Engineer: A phenylalanine sits in a loop of this site, just ahead of a pair of acidic residues. The target is a response regulatory domain-containing protein from Halobacteriovorax, possibly a single domain of it, and the binder is a 90-residue minibinder.

The target sequence: MTKKILLLDDEEGLLDLLGDFVEDMGHEVELFSNPIAALESYKNASDDYKMIITDHTMPELSGLSLISQVRETNKEIPCILTSGTAFDEIESLTSSDANFYYLKKPYKKVNLQELLDKINC

The starting binder: QSNAEKIKDEQHKSNLFKMLFSIVYGHAKAAKKYTRKNGLSEETINAFWQKARAEIRPVFIEYSKENKLNVDFEEYADVFEDPLKFMVRR

Computed backbone of the complex, before any changes:
């Protein structure tokens, strides 16, 4: 059974577009617009996922907070965080977590493709 | 720029990007519906976007100035050209 990418963004139009991009790149995806639901699905079925792609700024739970909770039980799953600004906590994780990746907004499809190719998932 | 300022900028940039994308993407989906029924070309859809882009630009710039954001409207808007092309082709 093929593992899927967990894709999280509370802006539903962008979520749909990114889902199409990732599927066109040959990956199965599961889409979440709610960070709490995404985290619950991960915790209940973590073996179903091979990568997490999440926006940072969302209501109720930030992308960094979601990744932090994922890291409590999985140090290795690739995590891509998207944000418009690389504040100090993001820069620190880039240096200290070999499976954490930052993608600066705004970005194009080719930038996402290059990053997914680099991670070789 | 301090880390606290970077974090505030992130909140403003996120709001700005998501608002802009929601408007543009919703508009493109509606236009794609008419492309299927009425044969509107990618060129025509892009022309609608270029006109909408011109009307959005001054509002984007004023919001950016009011919130002291160092952002370039053209950089943000250029991202949406690719999504519109992708949407039209599908």
């Amino acid at each position: 059974m093929t593992k899927k990418i967990l894709l999280l963004d509370d802006e539903e139009g962008l979520l749909d577009l990114l889902g199409d991009f990732v599927e066109d790149m040959g990956h199965e995806v599961e889409l979440f617009s709610n960070p709490i639901a995404a985290l619950e699905s991960y915790k209940n079925a973590s073996d179903d996922y091979k990568m997490i792609i999440t926006d940072h700024t969302m209501p109720e739970l930030s992308g960094l907070s979601l990744i932090s909770q994922v890291r409590e039980t999985n140090k290795e799953i690739p995590c891509i965080l998207t944000s418009g600004t690389a504040f100090d906590e993001i820069e620190s994780l880039t240096s200290s977590d070999a499976n954490f990746y930052y993608l600066k907004k705004p970005y194009k499809k080719v930038n996402l493709q290059e990053l997914l190719d680099k991670i070789n998932c | 720029q301090s880390n606290a300022e970077k974090i505030k900028d992130e909140q403003h940039k996120s709001n700005l990007f998501k608002m802009l994308f929601s408007i543009v993407y919703g508009h493109a989906k509606a236009a794609k519906k008419y492309t299927r029924k009425n044969g509107l070309s990618e060129e025509t859809i892009n022309a609608f976007w270029q006109k909408a882009r011109a009307e959005i630009r001054p509002v984007f710039i004023e919001y950016s100035k009011e919130n002291k954001l160092n952002v370039d409207f053209e950089e943000y808007a250029d991202v949406f050209e690719d999504p519109l092309k992708f949407m039209v082709r599908r």

How do they meet?

Analyst: The structures are models, so every effect on binding is a prediction rather than a measurement. The binder's first helix runs from that phenylalanine, target Phe87, to target Gly13, Leu14 and Leu17. Its third helix lies against target Pro106, Tyr107, Leu17 and Phe21. Each variant makes one swap in the best design so far, called the template.

Engineer: What does N3L do, at the start of the first helix?

Analyst: Predicted affinity decreases sharply. Binder Asn3 hydrogen-bonds to target Glu89 and the backbone of Asp88. A leucine side chain cannot make those bonds, which may be why the variant has no reliable placement on the target.

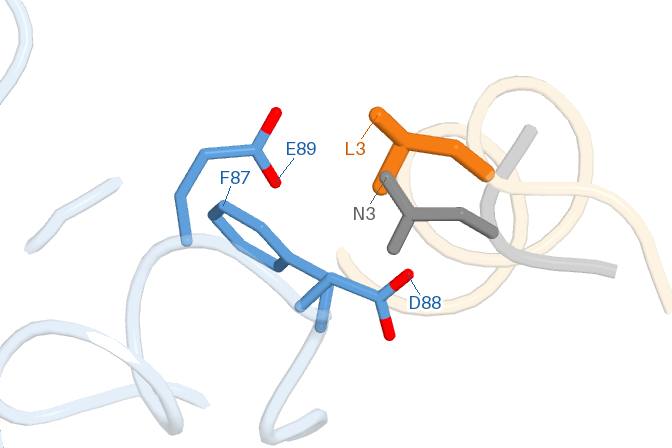
N3L is overlaid on the earlier pose near target Phe87, Asp88 and Glu89, with the old side chain gray, the new one orange and target residues blue. In every panel, a dashed line is a polar contact in that particular model; the text goes by what most predictions agree on, which may be fewer bonds.

Engineer: And Y25R, farther along that helix?

Analyst: Computed binding goes up a great deal, and this becomes the template. Binder Arg25 rests against target Gly13 just as the tyrosine does. Elsewhere, binder Lys18 loses its salt bridge to target Asp55, and binder Glu75 eases away from target Pro106. These contacts do not explain the gain.

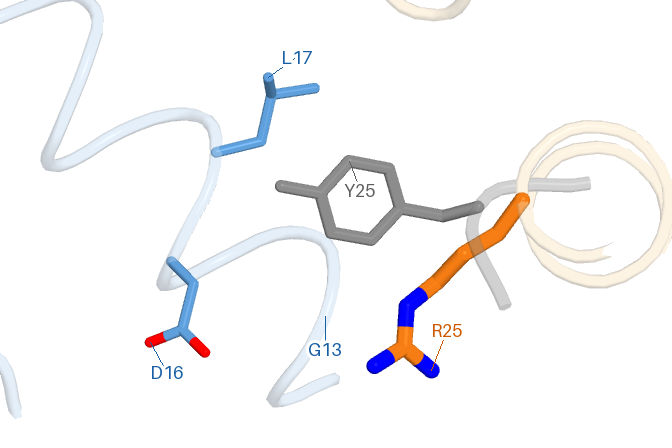
Y25R is shown beside target Gly13, Asp16 and Leu17.

Engineer: How does E10I fare, also in the first helix?

Analyst: It brings a large decrease in predicted affinity. Binder Glu10 lies against target Ser83 and hydrogen-bonds to Thr57 and the backbone of Gly84 and Thr85. A carboxylate suits this polar spot, whereas isoleucine's side chain offers no hydrogen bonds, a likely reason the variant's position on the target is uncertain.

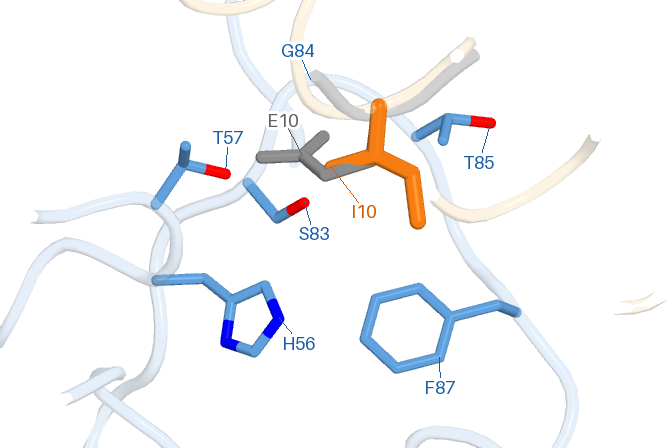
E10I appears among target Thr57, Ser83, Gly84 and Thr85.

Engineer: What about reversing a charge in the third helix with E75R?

Analyst: Computed binding goes down steeply. Binder Glu75 only grazes target Pro106, and arginine finds no stable partner. Binder Glu10 also loses target Phe87, while binder Phe86 gains target Asp24. Those shifts explain little, but a positive charge may be unwelcome near target Lys104 and Lys105.

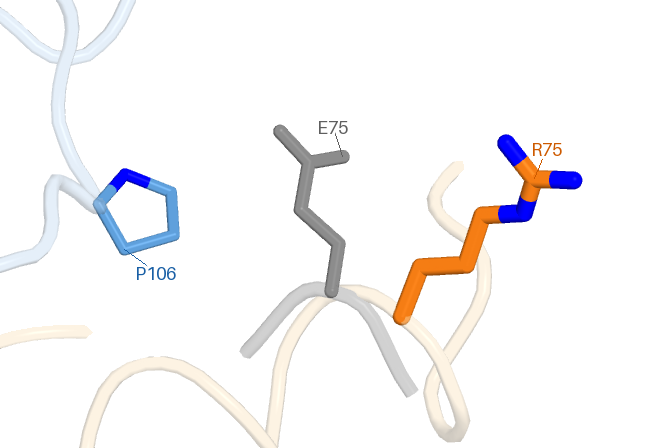
E75R is drawn with target Pro106.

Engineer: What follows from F21M in the binder's first helix?

Analyst: Predicted affinity decreases greatly. The ring of binder Phe21 covers target Gly13, Leu14 and Leu17, and with methionine no dependable bound arrangement emerges. Glycine leaves room for a broad, flat ring, and a flexible chain probably fills that space poorly despite being hydrophobic.

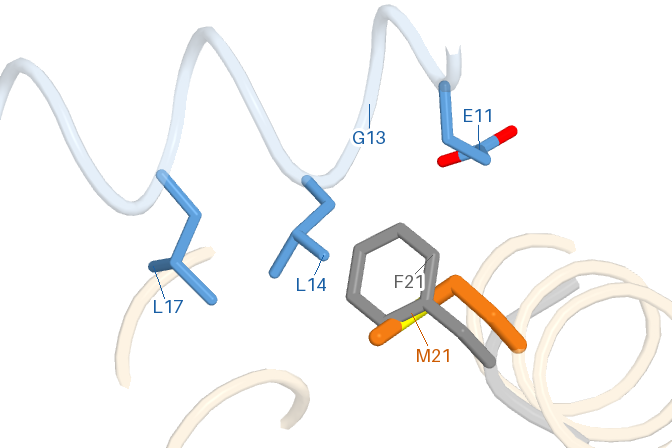
F21M is seen against target Gly13, Leu14 and Leu17.

Engineer: And P83M, in the third helix?

Analyst: There is a large increase in predicted affinity, so the template now carries both Y25R and P83M. Proline and methionine each touch target Leu17. Elsewhere, binder Glu75 gains a salt bridge to target Lys104 and contact with Pro106, and binder Asp78 meets target Lys108, though binder Lys18 loses its hydrogen bond to the target's Thr57 backbone. Proline disrupts helical hydrogen bonding, so replacing it may let this helix seat better.

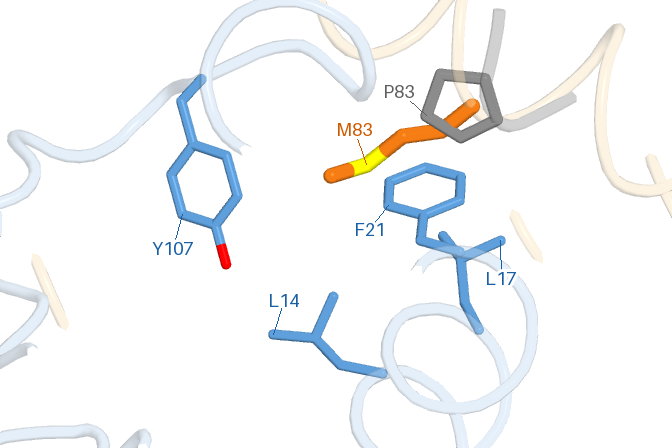
P83M is shown with target Leu14, Leu17, Phe21 and Tyr107.

Engineer: Back in the first helix, what does K6Y do?

Analyst: Computed binding goes down. Binder Lys6 lies along target Thr85 and Phe87 and forms a salt bridge with Asp88, while tyrosine keeps only Phe87. Binder Asn3 also loses its hold on target Asp88 and Glu89. The bulky ring may unsettle this end of the helix, despite a new hydrogen bond from binder Glu10 to target Thr85.

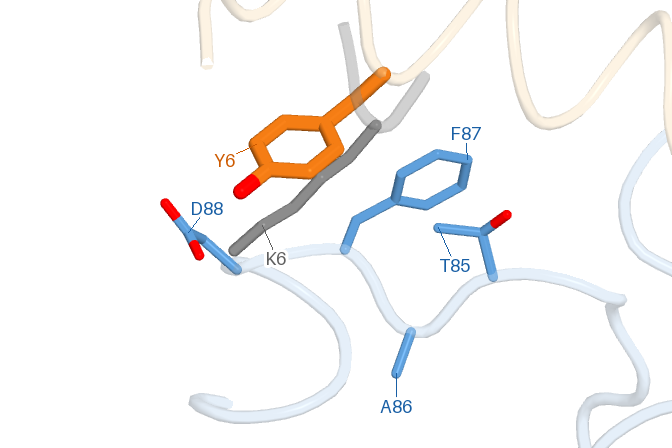
K6Y appears beside target Thr85, Phe87 and Asp88.

Engineer: How about V79F, in the third helix?

Analyst: Predicted affinity decreases. Binder Val79 fits against target Pro106 and Tyr107, but phenylalanine retains only Pro106. The salt bridge from binder Asp78 to target Lys108 disappears, binder Glu75 leaves target Pro106, and binder Phe21 trades target Leu17 for Glu11. That pattern suggests the ring is too large and shifts the binder.

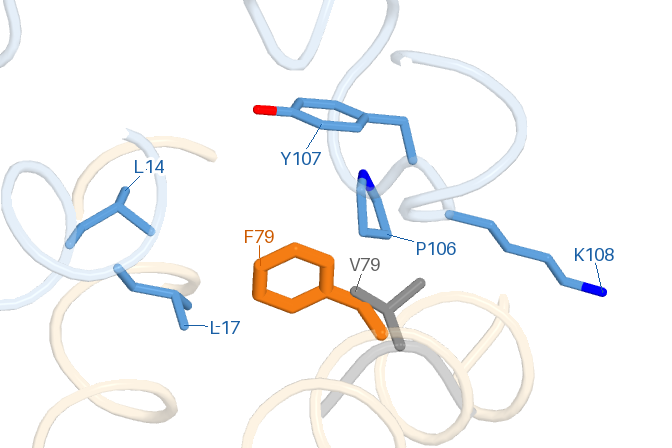
V79F is drawn near target Pro106, Tyr107 and Lys108.

Engineer: What happens with K6L?

Analyst: Computed binding holds about level, and the template keeps its lysine. Binder Leu6 preserves the contacts with target Thr85 and Phe87 while giving up the salt bridge to Asp88. This suggests that lysine's hydrocarbon stem matters more here than its charged tip.

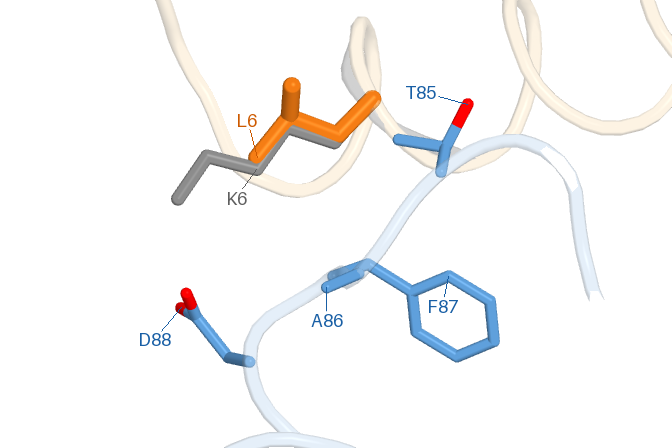
K6L is shown alongside target Thr85, Phe87 and Asp88.

Engineer: And R25M, in the first helix?

Analyst: Predicted affinity is essentially unchanged, so the swap is not carried forward. Binder Met25 sits against target Gly13 as arginine does, although binder Phe86 loses target Asp24. A positive charge appears unnecessary at position 25.

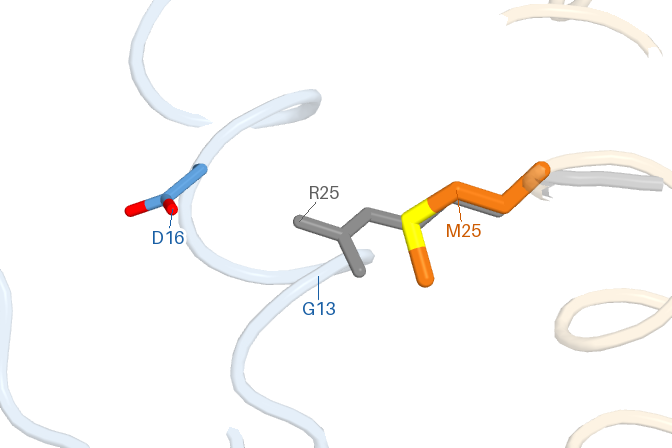
R25M is seen with target Gly13 and Asp16.

Engineer: What does R90N do at the binder's tail?

Analyst: It leaves computed binding about where it is, and the template stands. Binder Arg90 forms salt bridges with target Asp20 and Asp24, whereas asparagine makes no lasting contact. Charge pairs at a chain end may add little because the end can move and water competes for them.

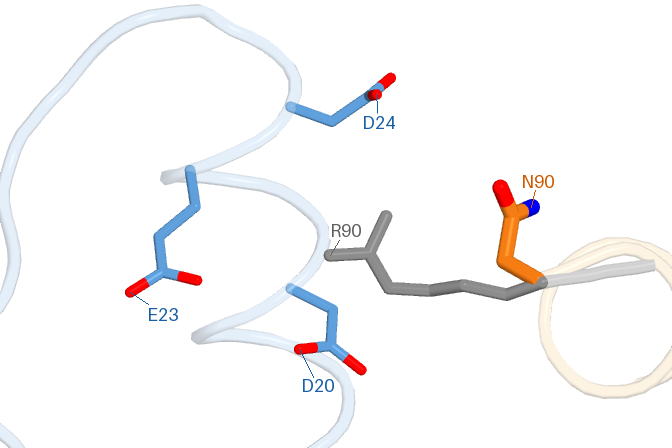
R90N appears near target Asp20, Glu23 and Asp24.

Engineer: How does K6E compare with the template?

Analyst: Predicted affinity decreases. Binder Glu6 still touches target Phe87, but loses Thr85 and puts a negative charge near Asp88, lysine's salt-bridge partner. Repulsion probably contributes. As with tyrosine, binder Asn3 lets go of target Asp88 and Glu89, so preserving those bonds and the Thr85 contact may be what sets leucine apart.

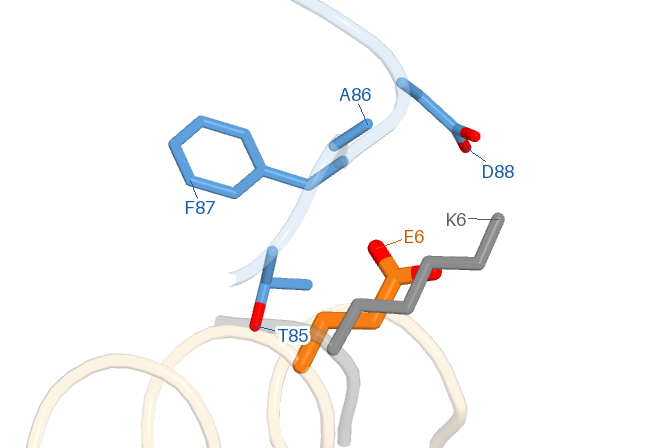
K6E is drawn beside target Thr85, Phe87 and Asp88.

Engineer: What about F17Q, midway along the first helix?

Analyst: Computed binding stays much the same, and the template is retained. Binder Phe17 touches target Leu14, Lys105 and Pro106. Glutamine loses Leu14, keeps the others and adds a hydrogen bond to the Lys105 backbone, which may offset some lost hydrophobic contact.

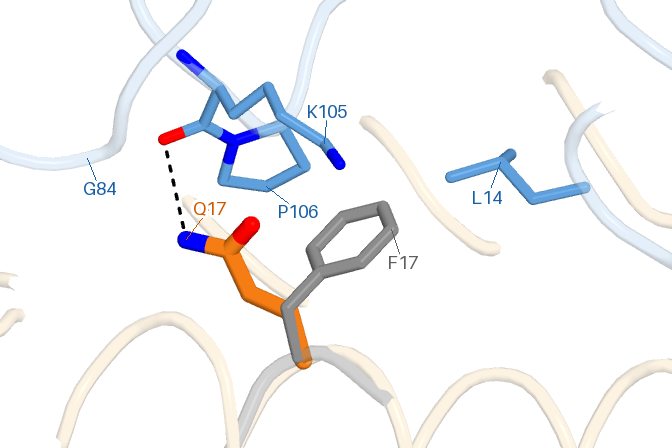
F17Q is shown among target Leu14, Gly84, Lys105 and Pro106.

Engineer: And F17V at the same position?

Analyst: Predicted affinity shows no real change, so Phe17 stays in the binder. Of the ring's partners, valine reaches only target Pro106, while binder Met83 picks up target Leu14. Apparently neither the ring nor glutamine's hydrogen bond is required.

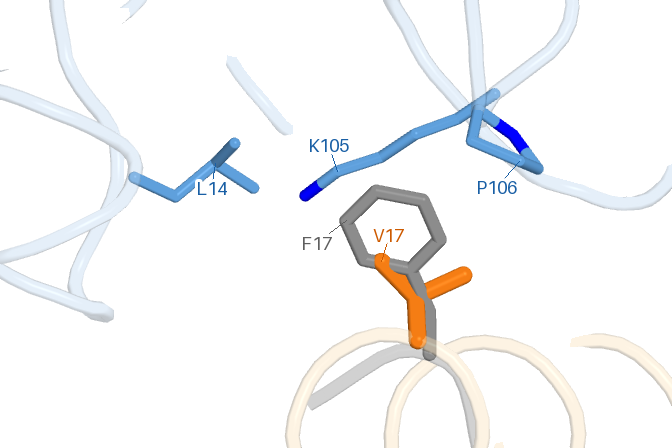
F17V is seen beside target Leu14, Lys105 and Pro106.

Engineer: What comes of R25T?

Analyst: Computed binding is about even with the template, which keeps arginine. Binder Thr25 gives up target Gly13 and finds no consistent replacement. Since even that contact seems dispensable, the gain from Y25R may come from removing tyrosine more than from adding arginine.

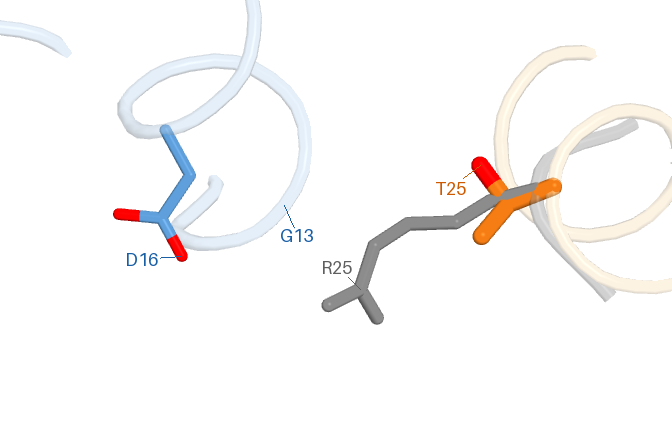
R25T appears with target Gly13 and Asp16.

Engineer: What does E10P do in the first helix?

Analyst: Computed binding goes down by a wide margin. Binder Pro10 touches target Phe87 but lacks glutamate's hydrogen bonds to Thr57, Gly84 and Thr85, and binder Asn3 detaches from target Asp88 and Glu89. Proline may distort the helix, but isoleucine also fares badly, so the missing polar network is the likelier shared cause.

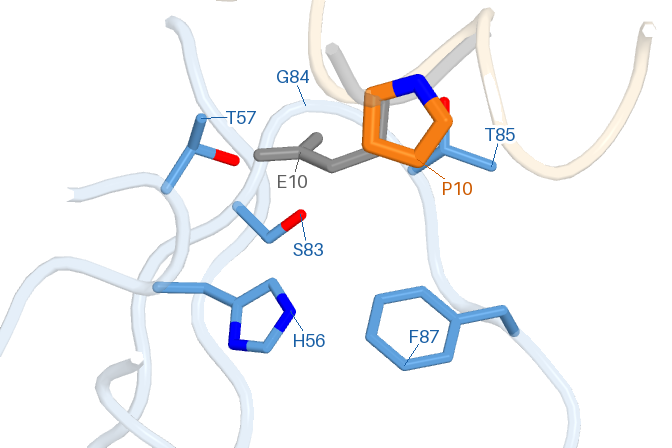
E10P is drawn among target Thr57, Gly84, Thr85 and Phe87.

Engineer: How does F17L turn out?

Analyst: Predicted affinity remains similar, with no change of template. Binder Leu17 keeps target Lys105 and Pro106 and loses Leu14. Together with glutamine and valine, it shows that a position in the middle of an interface can accept quite different side chains.

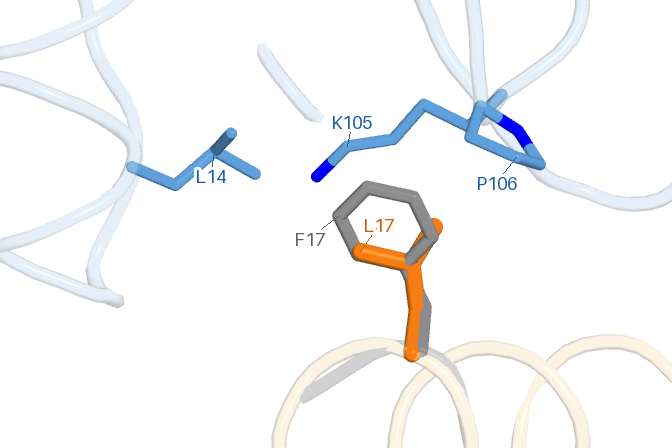
F17L is shown near target Leu14, Lys105 and Pro106.

Engineer: And R25Q?

Analyst: It makes little difference to computed binding and is not kept. Binder Gln25 only brushes target Gly13, where arginine makes fuller contact. This again fits the idea that tyrosine is a liability here, although the contacts do not reveal why.

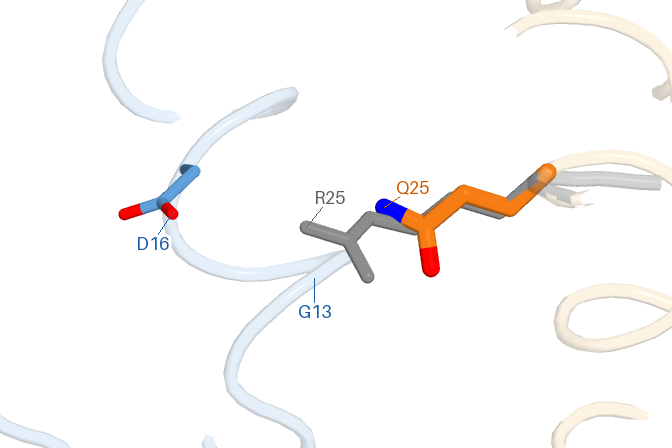
R25Q is seen alongside target Gly13 and Asp16.

Engineer: What about D78L, in the third helix?

Analyst: Predicted affinity holds roughly steady, leaving the template as it is. Binder Asp78 lies against target Lys108 and forms a salt bridge with it, while leucine hardly reaches it. Binder Met87 gains contact with target Leu17, but that also happens in variants that fare worse, so the simplest reading is that this bridge contributes little.

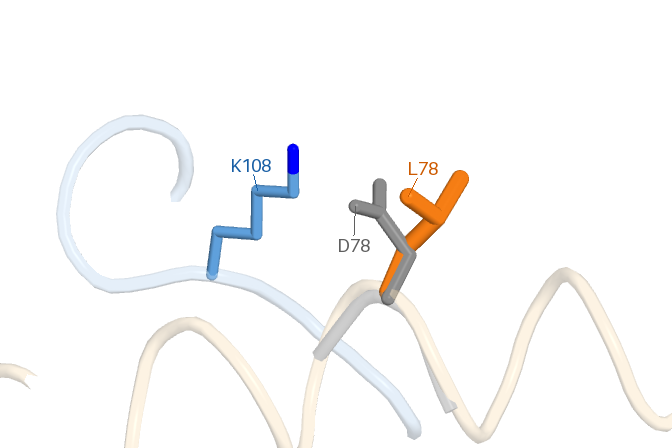
D78L is drawn with target Lys108.

Engineer: Which design is best overall?

Analyst: The one carrying Y25R and P83M. Its predicted affinity increases greatly over the start, and its interface is modelled with confidence.

Its sequence: QSNAEKIKDEQHKSNLFKMLFSIVRGHAKAAKKYTRKNGLSEETINAFWQKARAEIRPVFIEYSKENKLNVDFEEYADVFEDMLKFMVRR

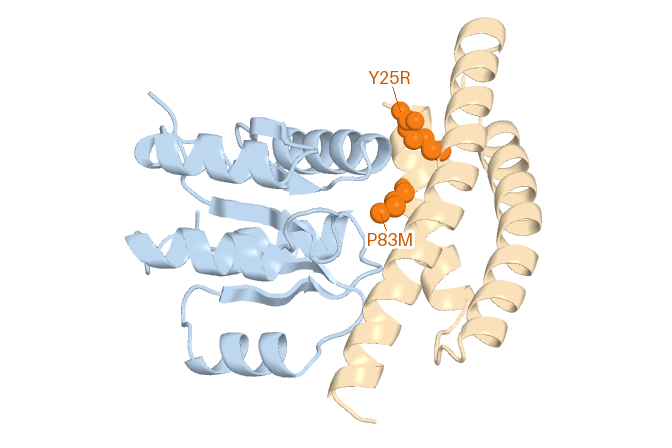
The whole final complex shows the target in pale blue and the binder in pale orange, with the Y25R and P83M side chains as orange spheres.

Engineer: So what does this target want from a binder?

Analyst: The predictions favor a first helix with both polar and aromatic anchors. Binder Asn3 hydrogen-bonds to target Asp88 and Glu89, binder Glu10 to target Thr57 and the backbone of Gly84 and Thr85, and binder Phe21 covers target Gly13, Leu14 and Leu17. In the third helix, they favor methionine over proline at 83 against target Leu17, compact valine at 79 against target Pro106 and Tyr107, and glutamate at 75 near target Lys104.

Binder position 6 does best with an aliphatic stretch, from lysine or leucine, along target Thr85 and Phe87. Position 17 is tolerant, position 25 accepts arginine, methionine, threonine or glutamine, and the salt bridges from 78 and 90 each appear optional. The predictions argue against nonpolar replacements at 3 or 10, methionine at 21, tyrosine at 6 or 25, negative charge at 6, positive charge at 75 and a bulky ring at 79.